Client: The target is a DUF3168 domain-containing protein from unclassified Methanothrix, possibly just one domain of it.

Target sequence: MSFIEDLAIQLNTAGVGVYPGTSSTRTIYLGEMPDTPDVVICLYSRPGRPKDLLTDMQWPEVHVETRAATYTAAQSKAEAIDTALHGIHDTALSGHQYIHIRALGVPVFLEKDGRGRNIFYQNFLAVKGA

Starting minibinder: SNVAKRLLNLINEILDAPDSELPKYTQIVIDVVAKHEGISRSEARKIVDDRLSKAEYTRQMLVEIVYFIMKSQ

This is the structural model for those sequences.
């Protein structure tokens, strides 16, 4: 597990959320959406693009969900994530070299959860050299 | 190297480009193949067109072609 953790650390460095922090300060989670805190960022691995074309290049994808109490707060956090991740070129994240990270669309409202909190989502594609 | 940096920049241009610009980048990649493989543009076009005809994602294949050349420099 390195791609979504690399992103969690990058989002922490960018000041968008807290990872790994402590159980009381963490706001970025991998593979799950906890009931608290109200404002949270959740990263889920996606299959990505096909491997095995011509090279050992990797094309991983992530699904990012952002929750907050209000629509505007969730949207603003999702836009901050977009700004922090979209357009990363030729950068080492946690010692792993990334050629490119791009959004696969804009942040989009997904749903309200059972407590009426607002959830946005956005997908990103990364390109890693071997 | 200067060549590797230019090819890496091209990779990022292709990745940033809208779908509507992919035909332009296809022509650029053909030129890159011709130059760096030492073959005619006509032969490079055949190679690139053949690879693209087999690819699910044009953008990904163009990037992989450039990356392959970059790694062989």
């Amino acid at each position: 597990m390195s791609f979504i953790e690399d992103l969690a650390i990058q989002l922490n460095t960018a000041g968008v959320g807290v990872y790994p922090g402590t159980s009381s300060t963490r706001t970025i989670y991998l593979g799950e959406m906890p009931d608290t805190p109200d404002v949270v960022i959740c990263l889920y691995s996606r299959p990505g693009r096909p491997k095995d074309l011509l090279t050992d290049m990797q094309w991983p994808e992530v699904h990012v969900e952002t929750r907050a109490a209000t629509y505007t707060a969730a949207q603003s956090k999702a836009e901050a994530i977009d700004t922090a991740l979209h357009g990363i070129h030729d950068t080492a994240l946690s010692g792993h070299q990334y050629i490119h990270i791009r959004a696969l669309g804009v942040p989009v409202f997904l749903e309200k959860d059972g407590r009426g909190r607002n959830i946005f989502y956005q997908n990103f594609l990364a390109v890693k050299g071997a | 190297s200067n060549v590797a940096k230019r090819l890496l920049n091209l990779i990022n241009e292709i990745l940033d480009a809208p779908d509507s610009e992919l035909p332009k980048y296809t022509q650029i990649v053909i030129d890159v193949v011709a130059k760096h493989e030492g073959i005619s543009r006509s032969e490079a076009r055949k190679i690139v067109d053949d690879r693209l005809s087999k690819a699910e994602y044009t953008r990904q294949m163009l990037v992989e072609i450039v990356y392959f050349i970059m790694k062989s420099q």

How does this design sit?

Consultant: The structures and binding outcomes here are all computed, not measured. The binder's first helix lies against target His89, Asp90, His100 and Arg102. Its fourth helix, helped by the preceding loop and third helix, meets the target loop running from Arg49 to Trp59. Each mutant is built on the best design so far, the incumbent, and compared with it.

Client: What do N12F and R51I do together?

Consultant: They are expected to reduce affinity sharply, and no reliable pose emerges. Binder Asn12 hydrogen-bonds to target Asp90 and His100, which phenylalanine's side chain cannot do, while Arg51 rests against target Leu54. Either mutation could be responsible.

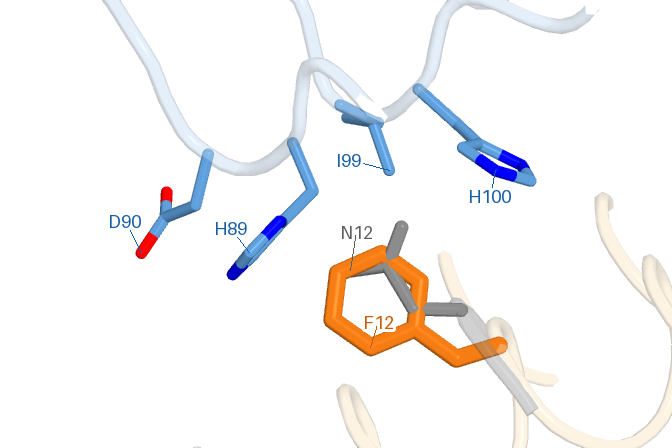
N12F near target His89, Asp90 and His100, with the old side chain gray, the new one orange and target residues blue. Here and below, any dashes link polar atoms that lie close in one sampled model; the text goes by what most predictions agree on, which may be fewer bonds.

Client: And E64D with F68L?

Consultant: Expect much lower affinity, with the placement uncertain. Binder Glu64 hydrogen-bonds to the backbone of target Leu54 and Thr55, and also to the Thr55 and Trp59 side chains; Phe68 leans on Thr55. Both replacements are smaller and may fall short.

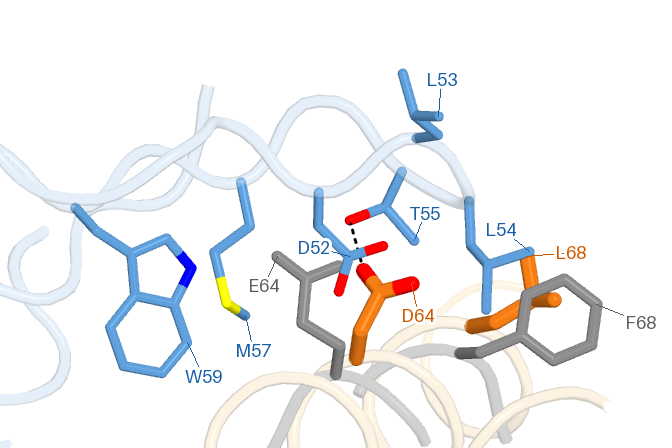
E64D and F68L beside target Leu54, Thr55 and Trp59.

Client: How about Y67R?

Consultant: A large drop in affinity is predicted, without a dependable pose. Binder Tyr67 covers target Thr55, Met57 and Ile99, a mostly nonpolar patch that probably suits a ring better than a flexible, charged chain.

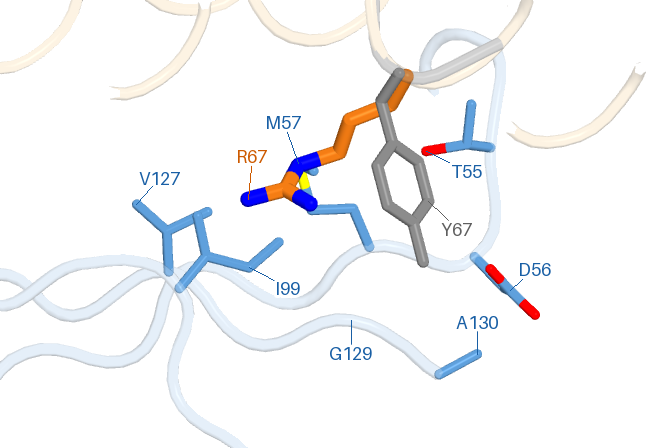
Y67R, laid onto the earlier design's pose, near target Thr55, Met57 and Ile99.

Client: What happens with L15Y?

Consultant: It is expected to reduce affinity greatly, leaving the binding mode unresolved. Binder Leu15 nestles among target Trp59, His100 and Val127, with a backbone hydrogen bond to Arg102. Tyrosine may be too bulky there.

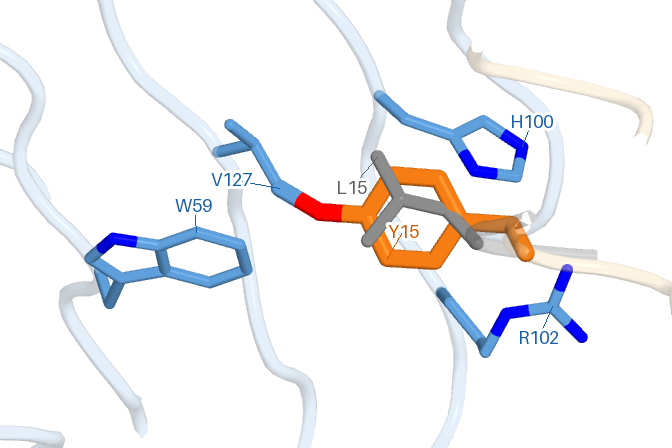
L15Y among target Trp59, His100, Arg102 and Val127.

Client: What about E64Y?

Consultant: Predicted affinity falls steeply, and no convincing complex forms. A bulky phenol presumably cannot reproduce the carboxylate's hydrogen bonds to the target loop.

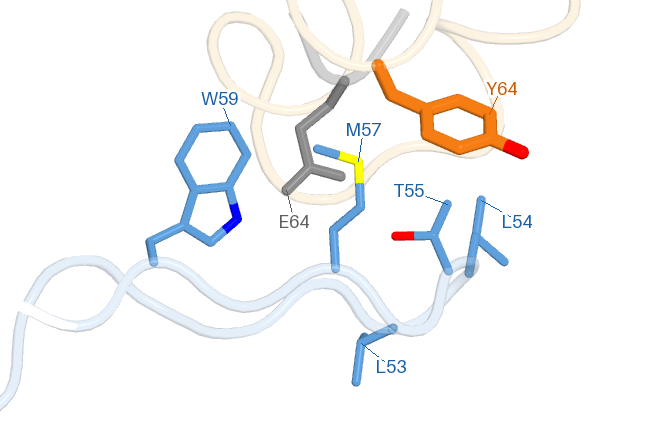
E64Y beside target Leu54, Thr55 and Trp59.

Client: Suppose we combine E56Y and Q60V?

Consultant: That should reduce affinity heavily, and the pose is unclear. Binder Glu56 only grazes target Pro50, whereas Gln60 hydrogen-bonds to its backbone and contacts Leu53 and Trp59. Valine cannot supply that bond, though its effect is not isolated.

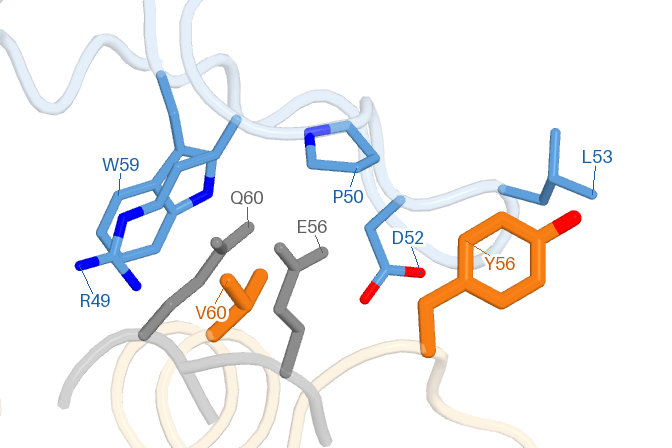
Q60V and E56Y near target Pro50, Leu53 and Trp59.

Client: And D16S?

Consultant: It is expected to reduce affinity, and its placement is doubtful. Binder Asp16 hydrogen-bonds to target His89; the shorter, neutral serine may be a poorer partner.

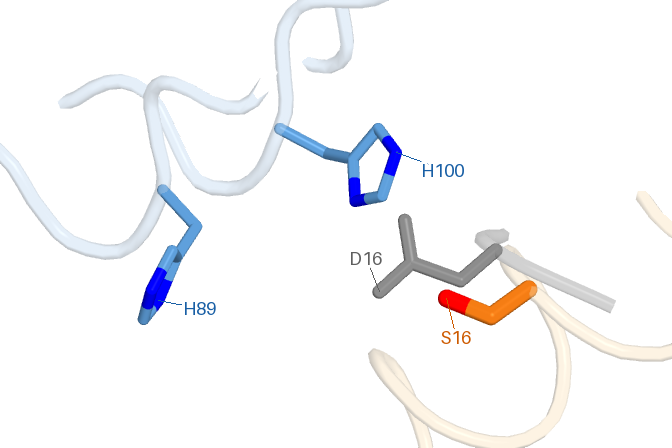
D16S near target His89 and His100.

Client: What of E13Q with S72E?

Consultant: The pair is expected to enhance affinity and becomes the incumbent. Neither position touches the target consistently, before or after, so contacts do not explain the gain.

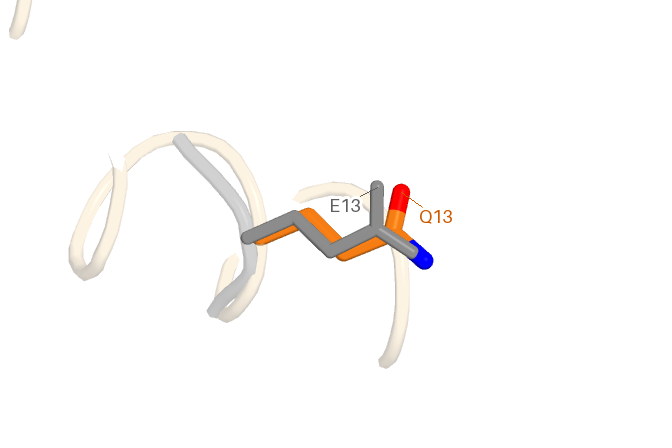
E13Q, with no target residue close enough to draw.

Client: How do R51L and E64S fare?

Consultant: Predicted affinity declines. Binder Leu51 keeps the contact with target Leu54, but Ser64 bonds to target Asp52 in place of Thr55 and Trp59. Binder Gln60 also bonds to Asp52, and Glu56 settles against target Pro50. Meanwhile, the first helix loses its hydrogen bonds to target His89 and His100, suggesting the binder shifts.

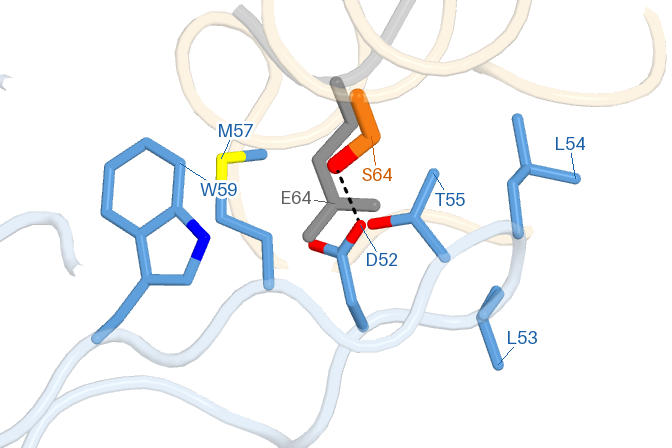
E64S near target Asp52, Thr55 and Trp59.

Client: And R51M with Y67V?

Consultant: Affinity is expected to fall a long way, with no trustworthy pose. Binder Arg51 contacts target Leu54, and in this incumbent Tyr67 also reaches target Gly129 and hydrogen-bonds to the Ala130 backbone. Valine lacks that reach and the hydroxyl, but methionine may share the blame.

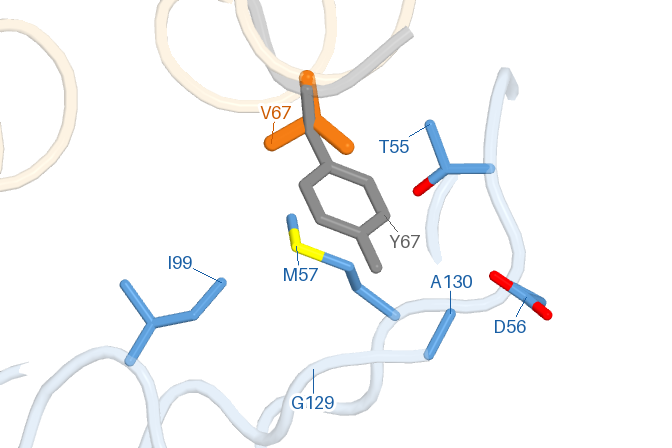
Y67V near target Met57, Ile99, Gly129 and Ala130.

Client: What about Y57F plus Q60W?

Consultant: Together they are expected to reduce affinity markedly, and the docking is uncertain. Phenylalanine retains the ring that binder Tyr57 lays against target Arg49 and Pro50. Tryptophan is the more drastic change, so it may disrupt Gln60's backbone bond to Pro50, though that is an inference.

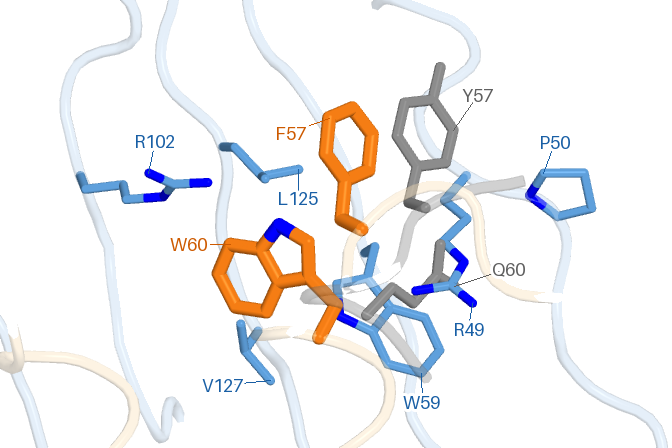
Q60W and Y57F near target Arg49, Pro50 and Trp59.

Client: What does E64S do alone?

Consultant: A large loss of affinity is predicted, with no settled pose. Serine is probably too short to bridge target Thr55 and Trp59. The contacts do not explain why it fares less badly alongside R51L.

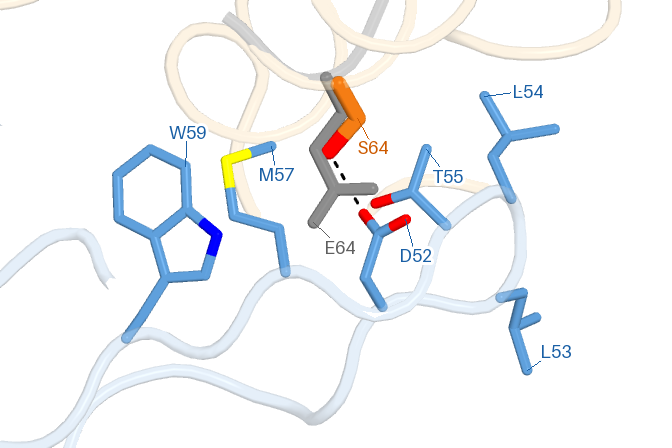
E64S beside target Leu54, Thr55 and Trp59.

Client: How about R59E?

Consultant: It is expected to enhance affinity greatly, making this mutant the incumbent. Binder Arg59 sits close to target Arg102, positive against positive. Glutamate instead forms salt bridges with both Arg102 and Arg49, so turning repulsion into attraction likely explains the gain. Binder Gln60 also picks up contact with target Arg49, while Tyr67 leaves target Gly129.

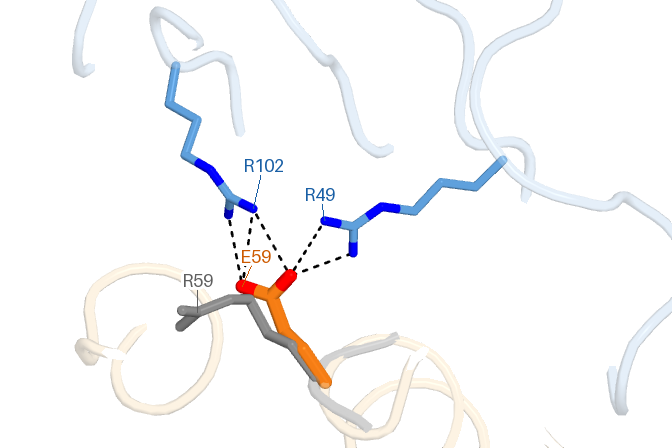
R59E with target Arg49 and Arg102.

Client: And D16N with R51E?

Consultant: Expect affinity to drop substantially; the pose is unreliable. Binder Asp16 now only brushes target His100, while Arg51 still lies against target Leu54. Glutamate may cover that leucine poorly, but these modest contacts hardly explain so large a loss.

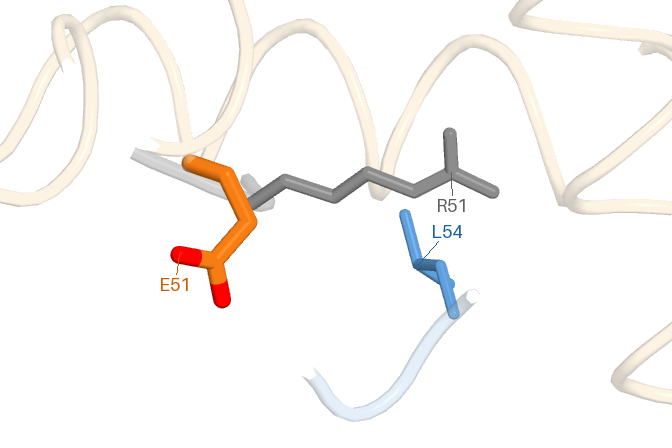
R51E beside target Leu54.

Client: What about Q60V with M61W?

Consultant: They are expected to reduce affinity severely. Binder Val60 still touches target Arg49, Leu53 and Trp59, but the hydrogen bond to Pro50 is gone. Binder Trp61 adds target Leu54 to Met61's contact with Leu53, yet Ile65 loses Leu54 and Glu59 loses its bridge to Arg49. The added bulk apparently does not compensate.

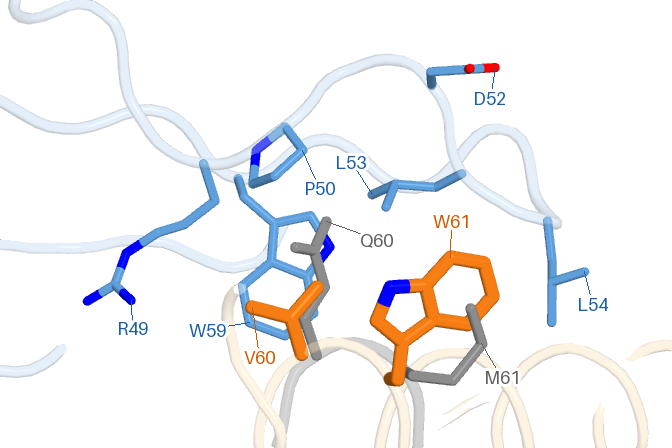
Q60V and M61W near target Pro50, Leu53 and Leu54.

Client: And Q60R with E64D?

Consultant: Modelled affinity is far lower. Binder Arg60 gains a salt bridge to target Glu61 and contact with Leu125, but gives up the Pro50 bond. Binder Asp64 keeps the bonds to target Leu54 and Thr55 but misses Trp59. Binder Tyr57 and Glu59 both lose target Arg49, and Ile65 loses Leu54, so the new bridge seems a poor trade.

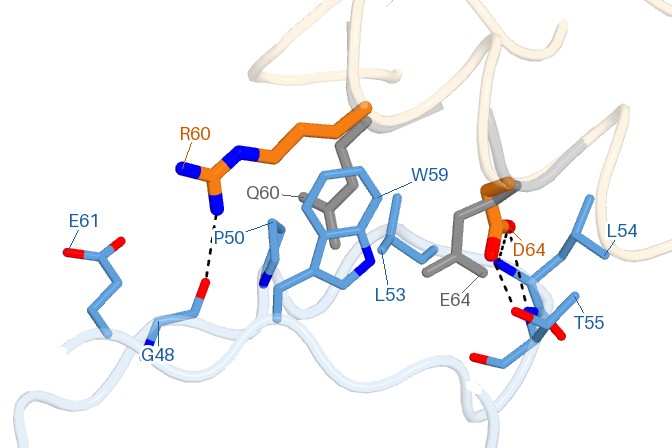
E64D and Q60R near target Pro50, Thr55, Trp59 and Glu61.

Client: What do Y57D and M61H give?

Consultant: This mutant, too, is expected to reduce affinity considerably. Binder Asp57 forms a salt bridge with target Arg49, replacing the ring's contact with Arg49 and Pro50. Binder His61 bonds to target Asp52 instead of touching Leu53. Target Leu54 gains binder Phe68 but loses Glu64 and Ile65. The polar pairings probably cannot repay the lost nonpolar contact.

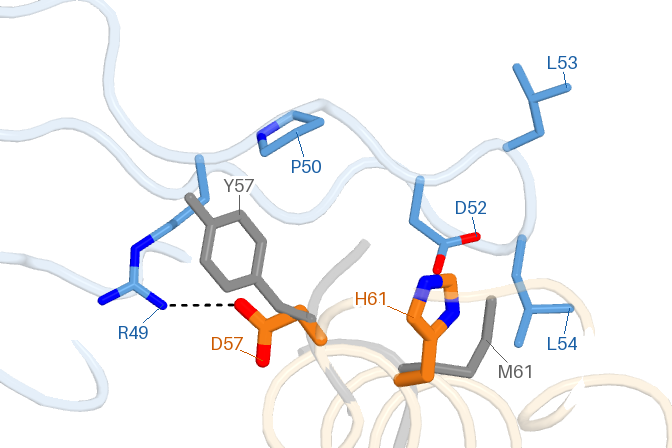
Y57D and M61H near target Arg49, Pro50, Asp52 and Leu53.

Client: Which design is best overall?

Consultant: The one carrying E13Q, S72E and R59E, which has a confidently modelled interface and is expected to bind far more tightly than the start.

Final sequence: SNVAKRLLNLINQILDAPDSELPKYTQIVIDVVAKHEGISRSEARKIVDDRLSKAEYTEQMLVEIVYFIMKEQ

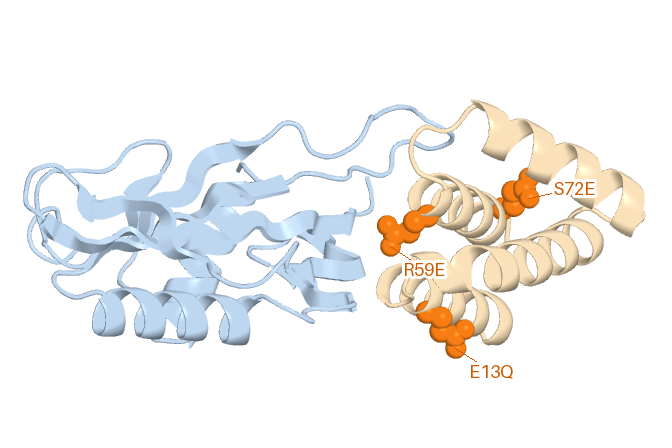
The final complex, with the target pale blue, the binder pale orange and side chains that differ from the start as orange spheres.

Client: So what does this target want from a binder?

Consultant: The predictions favor glutamate at binder position 59, facing target Arg49 and Arg102, and at 64, reaching Trp59 and the loop at Leu54 and Thr55. They favor leucine at 15 against target Trp59 and Val127, and tyrosine at 67 over target Met57 and Ile99.

With less certainty, since these positions change only in pairs, they favor keeping binder Asn12 and Gln60 for hydrogen bonds, and Arg51, Tyr57, Met61 and Phe68 for cover along the target loop. Avoid positive charge at binder 59 or 67, extra bulk at 15, and shorter or aromatic residues at 64. Be wary, too, of new polar pairings that cost existing backbone bonds or nonpolar contact.